A binder for this site on a rhodanese-like domain-containing protein from Hymenobacter had to satisfy two kinds of chemistry at once. A short helix offered proline, methionine and leucine for nonpolar contact, but it also carried a glutamate, and beside it lay polar loops and an arginine. The problem was to cover the greasy surface without stranding the charged groups around it.

Target sequence: MKNYALLLLAGLATACNQSAPQTPAAVSSAPAATADTPAATADAPAQTAAPATIDVAKAKELLKQPGTQVLDVRTSPEYMLGHLPQAKNLNVNSDDFAQQVAQLDTSKTYVVYCGSGVRSAKAAEQMAQKGFHHVVNGGGYGDLK

Starting minibinder, 87 residues: SRRRRRRRRLRREIQEMIERIMRYAEKNGMSEEERRKEKRLMEEFVKDNVNEGTSEEKLEWILQVLVVFYLMVKKKIRRKKRRRRNQ

Backbone model:
């Protein structure tokens, strides 16, 4: 049991992946042919009909695209012990999660992951409720790394 | 069986680690509000990762995560002590 304390020294100082959040996209380009009921269109024009549903294959495809934003919604200690290289850590169970999400660009595509997919389902649902239309639940870190 | 006893021991060690972290935080002047926040984060992490079928390997990994929690609590306390001395 005492050997697990020695493994932690290597991970202490490597917070290298600062991705600046991009500016929110302007509310632009009115679709010319759309219906006149904009309040009814809040439901997911994206393919994520159930944002909580795990889709590892889609997540892996999106990870290959350079514009995809990656959120690790686990605790900071979990993130420090190993995470996807481009991932930003936003703990879904922290009191600050809603504020952190409010600063994200809703026009971007997001892959969210956690340990098993449960916390990332919670995160994806909360993001969808805040107007994020392109969120994919990638499941667990072990499935994506 | 030996495997069942080992898993029970590891579950006890997980709870004991949380209690050890909380005692350290209290003794070293972390506020009650901050202690409740840290305890909640650790308890939610354990709840999300431990069930009846959790393997010995995963229980050991959970202990590793809790050691990182401990180091972060120590760092927060050291930063506060440094600020107080510099005032």

All structures and outcomes described here came from model predictions, and none was measured in an experiment.

At the start, the binder's third helix laid Trp61, Val65, Val68, Phe69 and Met72 over the target patch formed by Thr75, Pro77, Glu78, Met80 and Leu81. From its second helix, Phe45 rested against target Glu78, while Asp48 hydrogen-bonded to target Asn93 and formed a salt bridge with target Arg119. Each design was made from, and compared with, the best one so far, called the template. Mutations always refer to the binder.

## Design 1: positions 49 and 64

Mutating asparagine 49 to glutamate and glutamine 64 to leucine gave a large predicted gain. Asn49, on the second helix, had only grazed target Glu78 and Arg119. Glu49 formed a salt bridge with Arg119, hydrogen-bonded to Ser116 and lay against Gly115, although it also came near the like charge of Glu78. On the third helix, Leu64 made a nonpolar contact with target Leu81, which the glutamine had hardly reached.

The binder settled differently, and its Val65 lost contact with target Pro77. Both mutations made chemical sense, but this design could not divide the credit between them. It became the template.

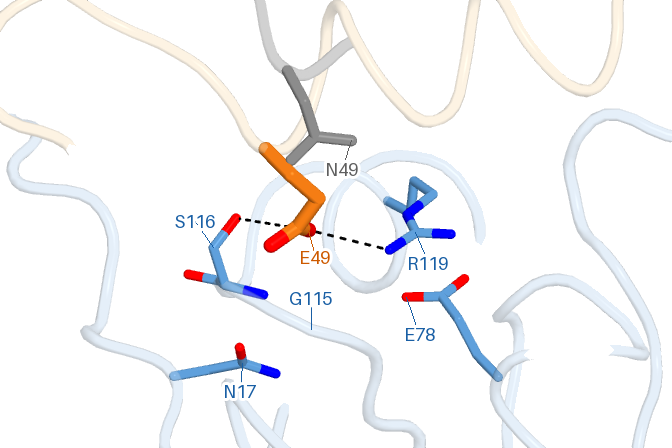
Asparagine 49 to glutamate near target Glu78, Gly115, Ser116 and Arg119, with the old side chain in gray, the new one in orange and target residues in blue. Throughout, dashed lines are the polar contacts of just the one model drawn; some don't hold up in repeat predictions, and the text doesn't count them.

## Design 2: position 48

With aspartate 48 mutated to glutamate, predicted affinity was essentially unchanged. The longer side chain kept the salt bridge to target Arg119 and reached Val118, but gave up the hydrogen bond to Asn93. The trade appeared to be even, suggesting that either acid could serve the arginine from this part of the second helix. The template kept Asp48.

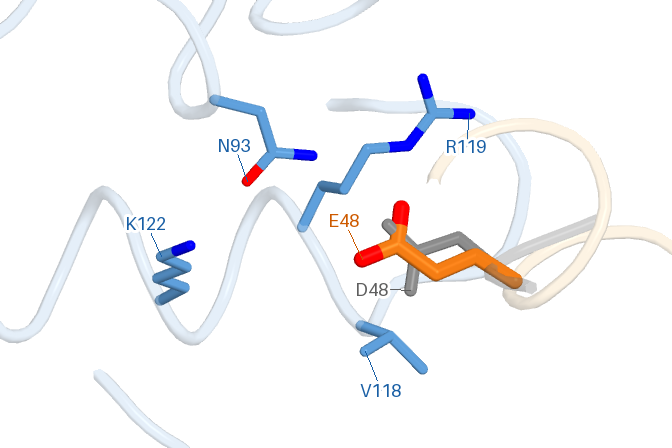
Aspartate 48 to glutamate, shown with target Asn93, Val118, Arg119 and Lys122.

## Design 3: positions 58 and 67

Lysine 58 to glutamate, together with valine 67 to leucine, was expected neither to help nor to hurt. Both lay on the third helix. Lys58 had merely brushed target Ser116, and Glu58, Val67 and Leu67 had no lasting contact with the target, which probably explained the indifference. Elsewhere, binder Met72 picked up target Met80, while binder Glu49 drew away from Glu78 and Gly115. Neither mutation was kept.

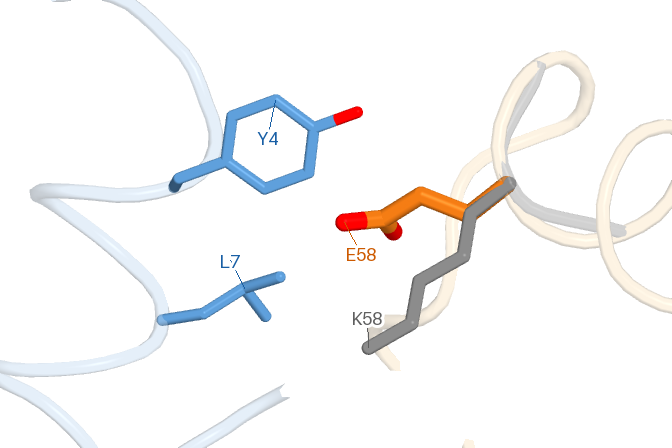
Lysine 58 to glutamate, with the old binder overlaid on the new pose and target Tyr4 and Leu7 drawn.

## Design 4: positions 61 and 68

The next design changed tryptophan 61 to serine and valine 68 to glutamine, and its predicted affinity was far lower. Trp61 had only skimmed target Leu81 in the template, and Ser61 made no consistent contact. Gln68 still lay against target Pro77 and Leu81, as the valine had, but brought a polar amide to a nonpolar surface, and the binder moved. Poor solvation of that amide or the loss of the large ring could have been responsible. The template stayed as it was.

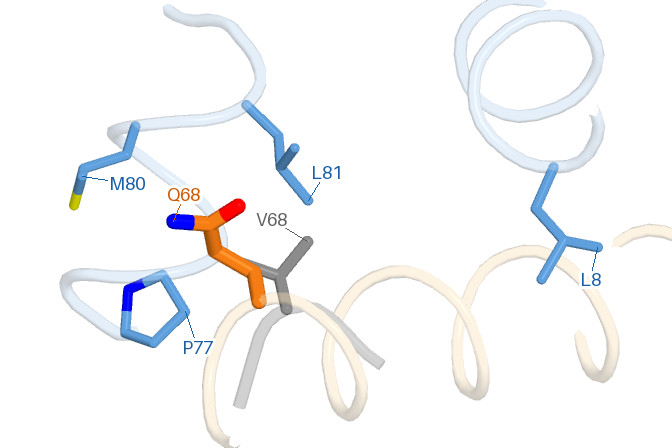
Valine 68 to glutamine beside target Leu8, Pro77, Met80 and Leu81.

## Design 5: position 69

Replacing phenylalanine 69 with tryptophan produced a predicted gain. Both rings sat against target Thr75 and Pro77, but the neighbors on the third helix now did more: Val65 regained target Pro77, and Met72 reached target Met80. Proline stacks well against aromatic faces, and the broader indole may have seated the helix more snugly on the patch. This design became the template, carrying Glu49, Leu64 and Trp69.

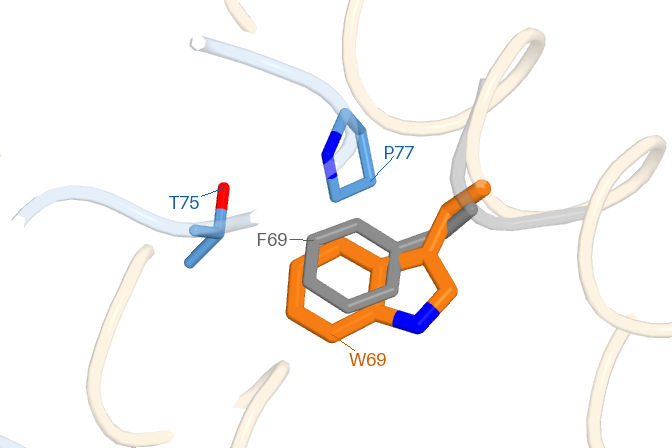
Phenylalanine 69 to tryptophan at target Thr75 and Pro77, with the old binder overlaid on the new pose.

## Design 6: positions 37 and 49

Mutating lysine 37 to glutamine and glutamate 49 to leucine left predicted affinity about level. Residue 37, on the second helix, stayed at the fringe of target Asp95 in either form. Leu49 lost the salt bridge to target Arg119 and the contacts with Gly115 and Ser116, but also removed an acid from beside Glu78. The binder repositioned, and its Glu52 took over the hydrogen bond to Ser116. That replacement and the relief of repulsion may have offset the losses. Neither mutation was carried forward.

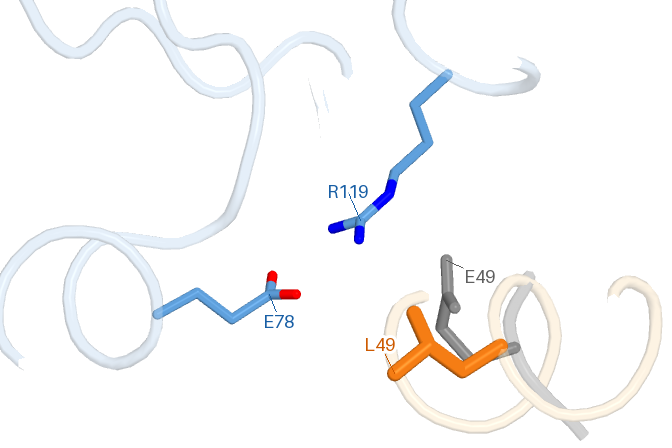
Glutamate 49 to leucine near target Glu78 and Arg119, with the old binder overlaid on the new pose.

## Design 7: positions 41 and 72

Leucine 41 to threonine and methionine 72 to arginine were together expected to hurt badly. Leu41 had leaned on target Asn93 from the second helix, whereas the shorter Thr41 only grazed Asn91. Arg72 kept the methionine's contacts with target Pro77 and Met80 and hydrogen-bonded to Ser76, but put a charge on a largely nonpolar surface. Binder Phe45 also lost target Thr75.

New polar contacts appeared, a salt bridge from binder Lys37 to target Asp95 and a hydrogen bond from binder Glu49 to the Ser116 backbone. They apparently could not pay for the poorer nonpolar fit, and the design was dropped.

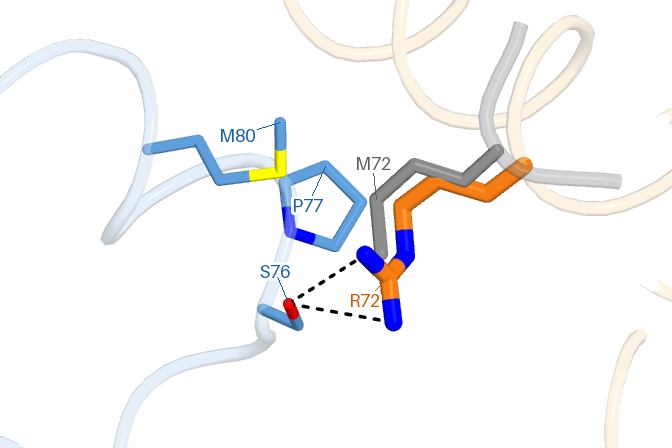
Methionine 72 to arginine against target Ser76, Pro77 and Met80.

## Design 8: positions 41 and 65

A large predicted loss followed the mutation of leucine 41 to phenylalanine and valine 65 to leucine. In the template, Leu41 met target Asn93, and Val65 nestled among target Pro77, Glu78 and Leu81. The new binder could not be placed reliably, so its contacts could not be read. Both replacements were hydrophobic but larger, making crowding at either position a plausible cause. The template was retained.

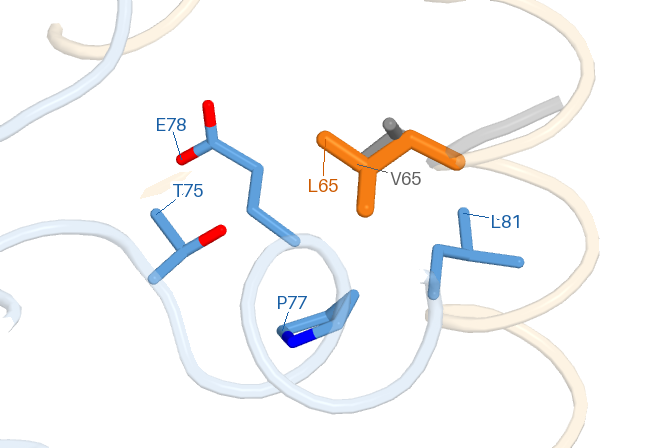
Valine 65 to leucine, with the variant laid onto the template's pose beside target Thr75, Pro77, Glu78 and Leu81.

## Design 9: positions 45 and 64

When phenylalanine 45 was changed to histidine and leucine 64 to valine, predicted affinity came out much lower. His45 still met target Thr75 and Glu78, and Val64 still met Leu81, but the binder shifted. Its Leu41 lost target Asn93, its Asp48 lay less closely along Arg119, and its Glu49 moved away from Glu78, while its Met17 found target Tyr4, outside the site. Smaller, less hydrophobic side chains may have supported the two helices less well, though neither was tested alone. Both were discarded.

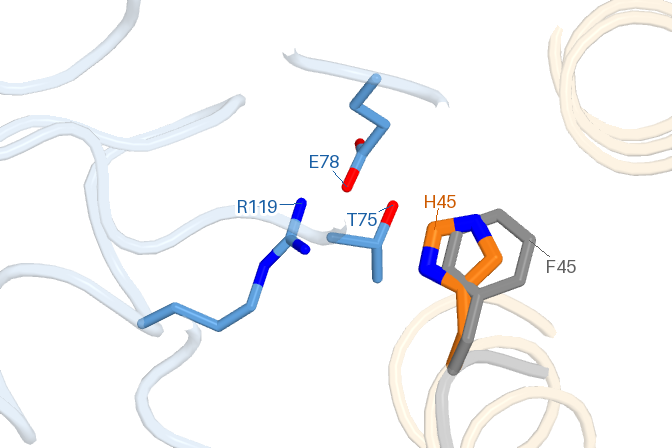
Phenylalanine 45 to histidine near target Thr75, Glu78 and Arg119, with the old binder overlaid on the new pose.

## Design 10: positions 40 and 45

Arginine 40 to lysine, paired with phenylalanine 45 to glutamate, brought a large predicted loss. Lys40, on the second helix, preserved the salt bridge to target Asp95 but not the arginine's hydrogen bond to the Asn93 backbone. Glu45 remained against target Thr75 and Glu78, now setting one carboxylate beside another. As the binder adjusted, its Glu49 withdrew from Glu78 and its Val65 left Pro77. Repulsion in place of aromatic contact was a likely cost, but the missing hydrogen bond may also have mattered. The template stood.

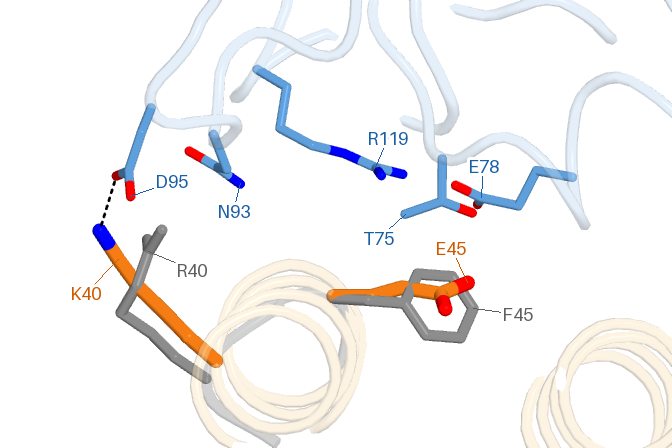
Phenylalanine 45 to glutamate and arginine 40 to lysine, with target Thr75, Glu78, Asn93, Asp95 and Arg119.

## Design 11: position 65

On its own, valine 65 to lysine was expected to hurt severely. The valine had fitted against target Pro77, Glu78 and Leu81, and with lysine no dependable binding arrangement emerged. Although Glu78 offered an opposite charge, the position seemed to be a snug, mostly nonpolar seat with little room for a long, charged side chain. Val65 stayed.

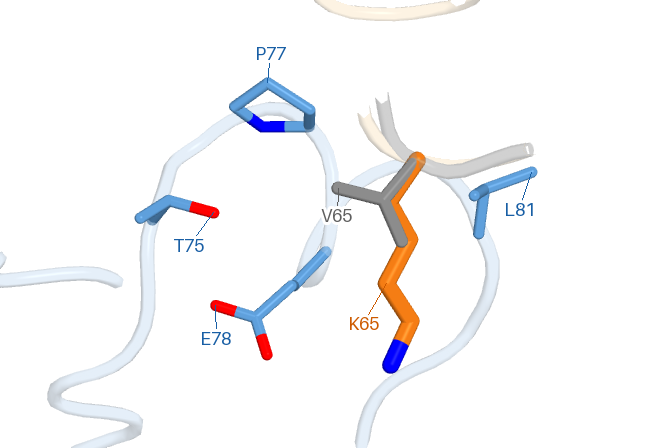
Valine 65 to lysine, with the variant laid onto the template's pose near target Thr75, Pro77, Glu78 and Leu81.

## Design 12: positions 49 and 69

Predicted affinity was far lower after glutamate 49 was mutated to aspartate and tryptophan 69 to histidine. Asp49 kept both the salt bridge to target Arg119 and the unfavorable closeness to Glu78, but no longer reached Gly115 or Ser116. His69 held target Pro77 and lost Thr75, and the binder sat differently. Each smaller side chain covered less of the target, so both could have contributed. Neither entered the template.

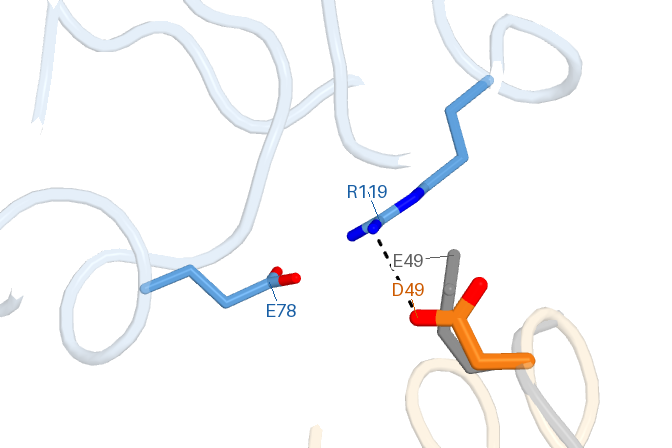
Glutamate 49 to aspartate beside target Glu78 and Arg119, with the old binder overlaid on the new pose.

## Design 13: position 49

Returning glutamate 49 to asparagine gave a predicted loss. The binder shifted, and Asn49 held no stable contact where the glutamate had engaged target Gly115, Ser116 and Arg119. This single mutation showed that Glu49 contributed in this template despite the nearby Glu78. The leucine in design 6 had also lacked those contacts, but there binder Glu52 had supplied a substitute, and no such compensation appeared here. Glu49 was retained.

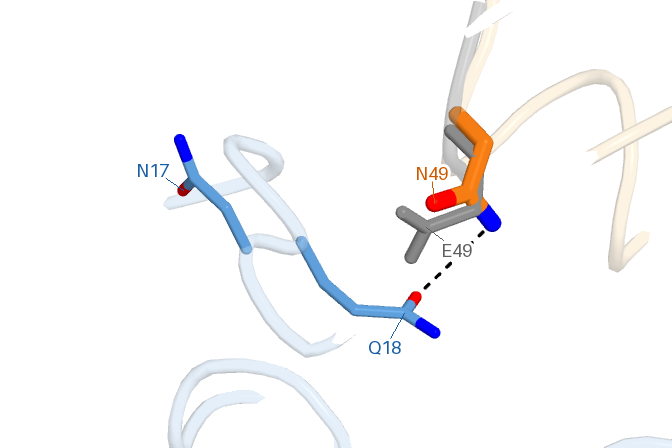
Glutamate 49 to asparagine, with the old binder overlaid on the new pose and target Asn17 and Gln18 drawn.

## Design 14: positions 44 and 64

Changing glutamate 44 to lysine and leucine 64 to tryptophan made little difference to predicted affinity. Residue 44, on the second helix, lay against target Asn93 with either charge. Trp64 exchanged target Leu81 for Leu9, near the N-terminus. In the altered arrangement, binder Arg40 and Asp48 lost their hydrogen bonds to Asn93, and Asp48 lay less closely against Arg119. The contacts did not readily explain why this cost so little. The template was unchanged.

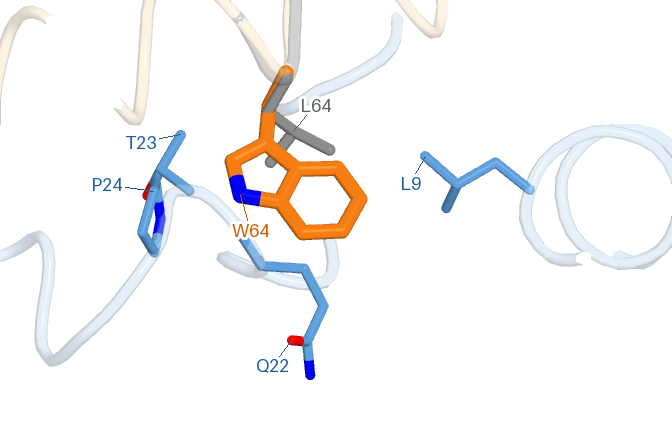
Leucine 64 to tryptophan near target Leu9, Gln22, Thr23 and Pro24, with the old binder overlaid on the new pose.

## Design 15: position 68

Valine 68 to tryptophan caused a large predicted loss. The valine had bridged target Pro77 and Leu81, whereas the tryptophan touched only Leu81 in a displaced binder. The indole was probably too bulky to let the third helix lie close to the proline. Together with the glutamine in design 4, this suggested a need for a side chain both small and nonpolar. The template kept Val68.

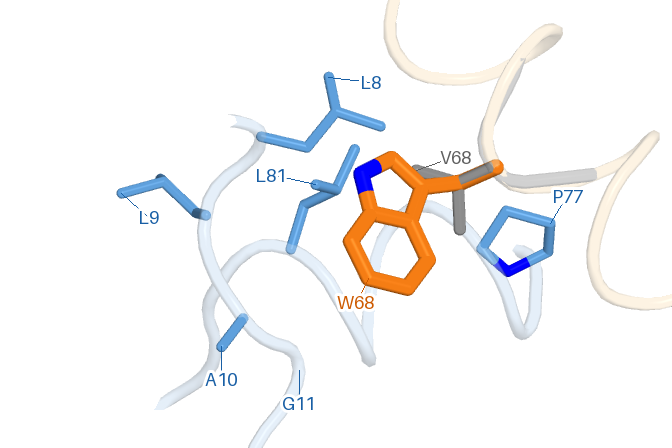
Valine 68 to tryptophan, with the old binder overlaid on the new pose and target Leu8, Leu9, Ala10, Gly11, Pro77 and Leu81 drawn.

## Design 16: positions 49 and 65

Mutating glutamate 49 to serine and valine 65 to isoleucine was expected to hurt. Ser49 kept none of the glutamate's contacts with target Gly115, Ser116 and Arg119, while Ile65 preserved the valine's contacts with Pro77, Glu78 and Leu81. The binder moved, and its Asp48 lost some contact with Arg119. The resemblance to design 13 pointed toward position 49, although a cost from isoleucine could not be excluded. Neither mutation was adopted.

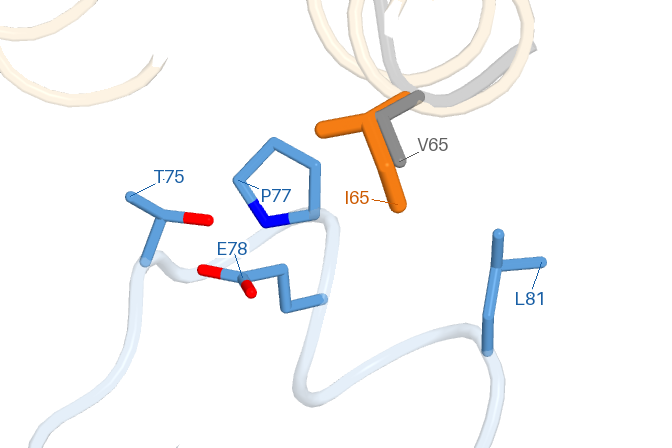
Valine 65 to isoleucine among target Thr75, Pro77, Glu78 and Leu81, with the old binder overlaid on the new pose.

## The final design

The best overall was design 5, carrying asparagine 49 to glutamate, glutamine 64 to leucine and phenylalanine 69 to tryptophan. Its predicted affinity was far higher than that of the starting binder, and its interface was modelled with confidence.

Final sequence: SRRRRRRRRLRREIQEMIERIMRYAEKNGMSEEERRKEKRLMEEFVKDEVNEGTSEEKLEWILLVLVVWYLMVKKKIRRKKRRRRNQ

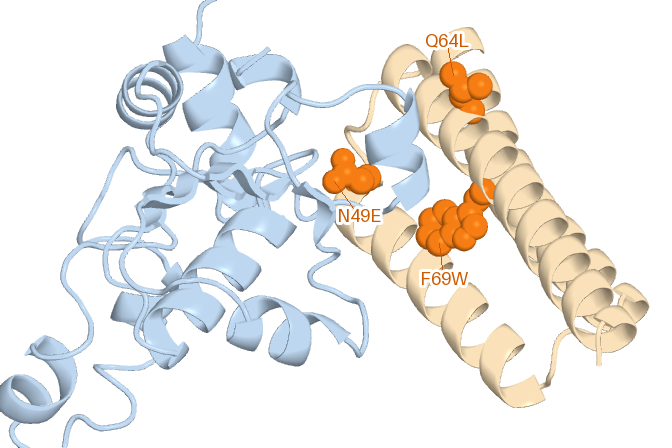
The whole final complex, with the target in pale blue, the binder in pale orange and the side chains that differ from the start as orange spheres.

## What this target wants

The predictions favored a closely fitted nonpolar face on the binder's third helix: compact valines at 65 and 68 over target Pro77 and Leu81, a broad aromatic ring at 69 over Thr75 and Pro77, and methionine at 72 reaching Met80. Trp61 and Leu64 completed the cover of target Leu81, though their separate contributions were not established.

On the second helix, they favored an acid of either length at 48 for target Arg119, and glutamate at 49, long enough to reach Ser116 as well. Leucine at 49 was tolerated in a design where binder Glu52 took up that serine. Paired mutations also supported, less directly, keeping binder Phe45 against target Thr75 and Glu78, Leu41 against Asn93, and Arg40 at Asp95 and the Asn93 backbone.

The clearest things to avoid were lysine at 65, a bulky ring at 68 and a short neutral side chain at 49. Designs with an acid at 45, or a polar or charged group at 68 or 72, also had much lower predicted affinity, each alongside another mutation. Overall, the predictions favored snug hydrophobic contact over the target's proline and leucine, with charges placed beside that patch where they could find partners.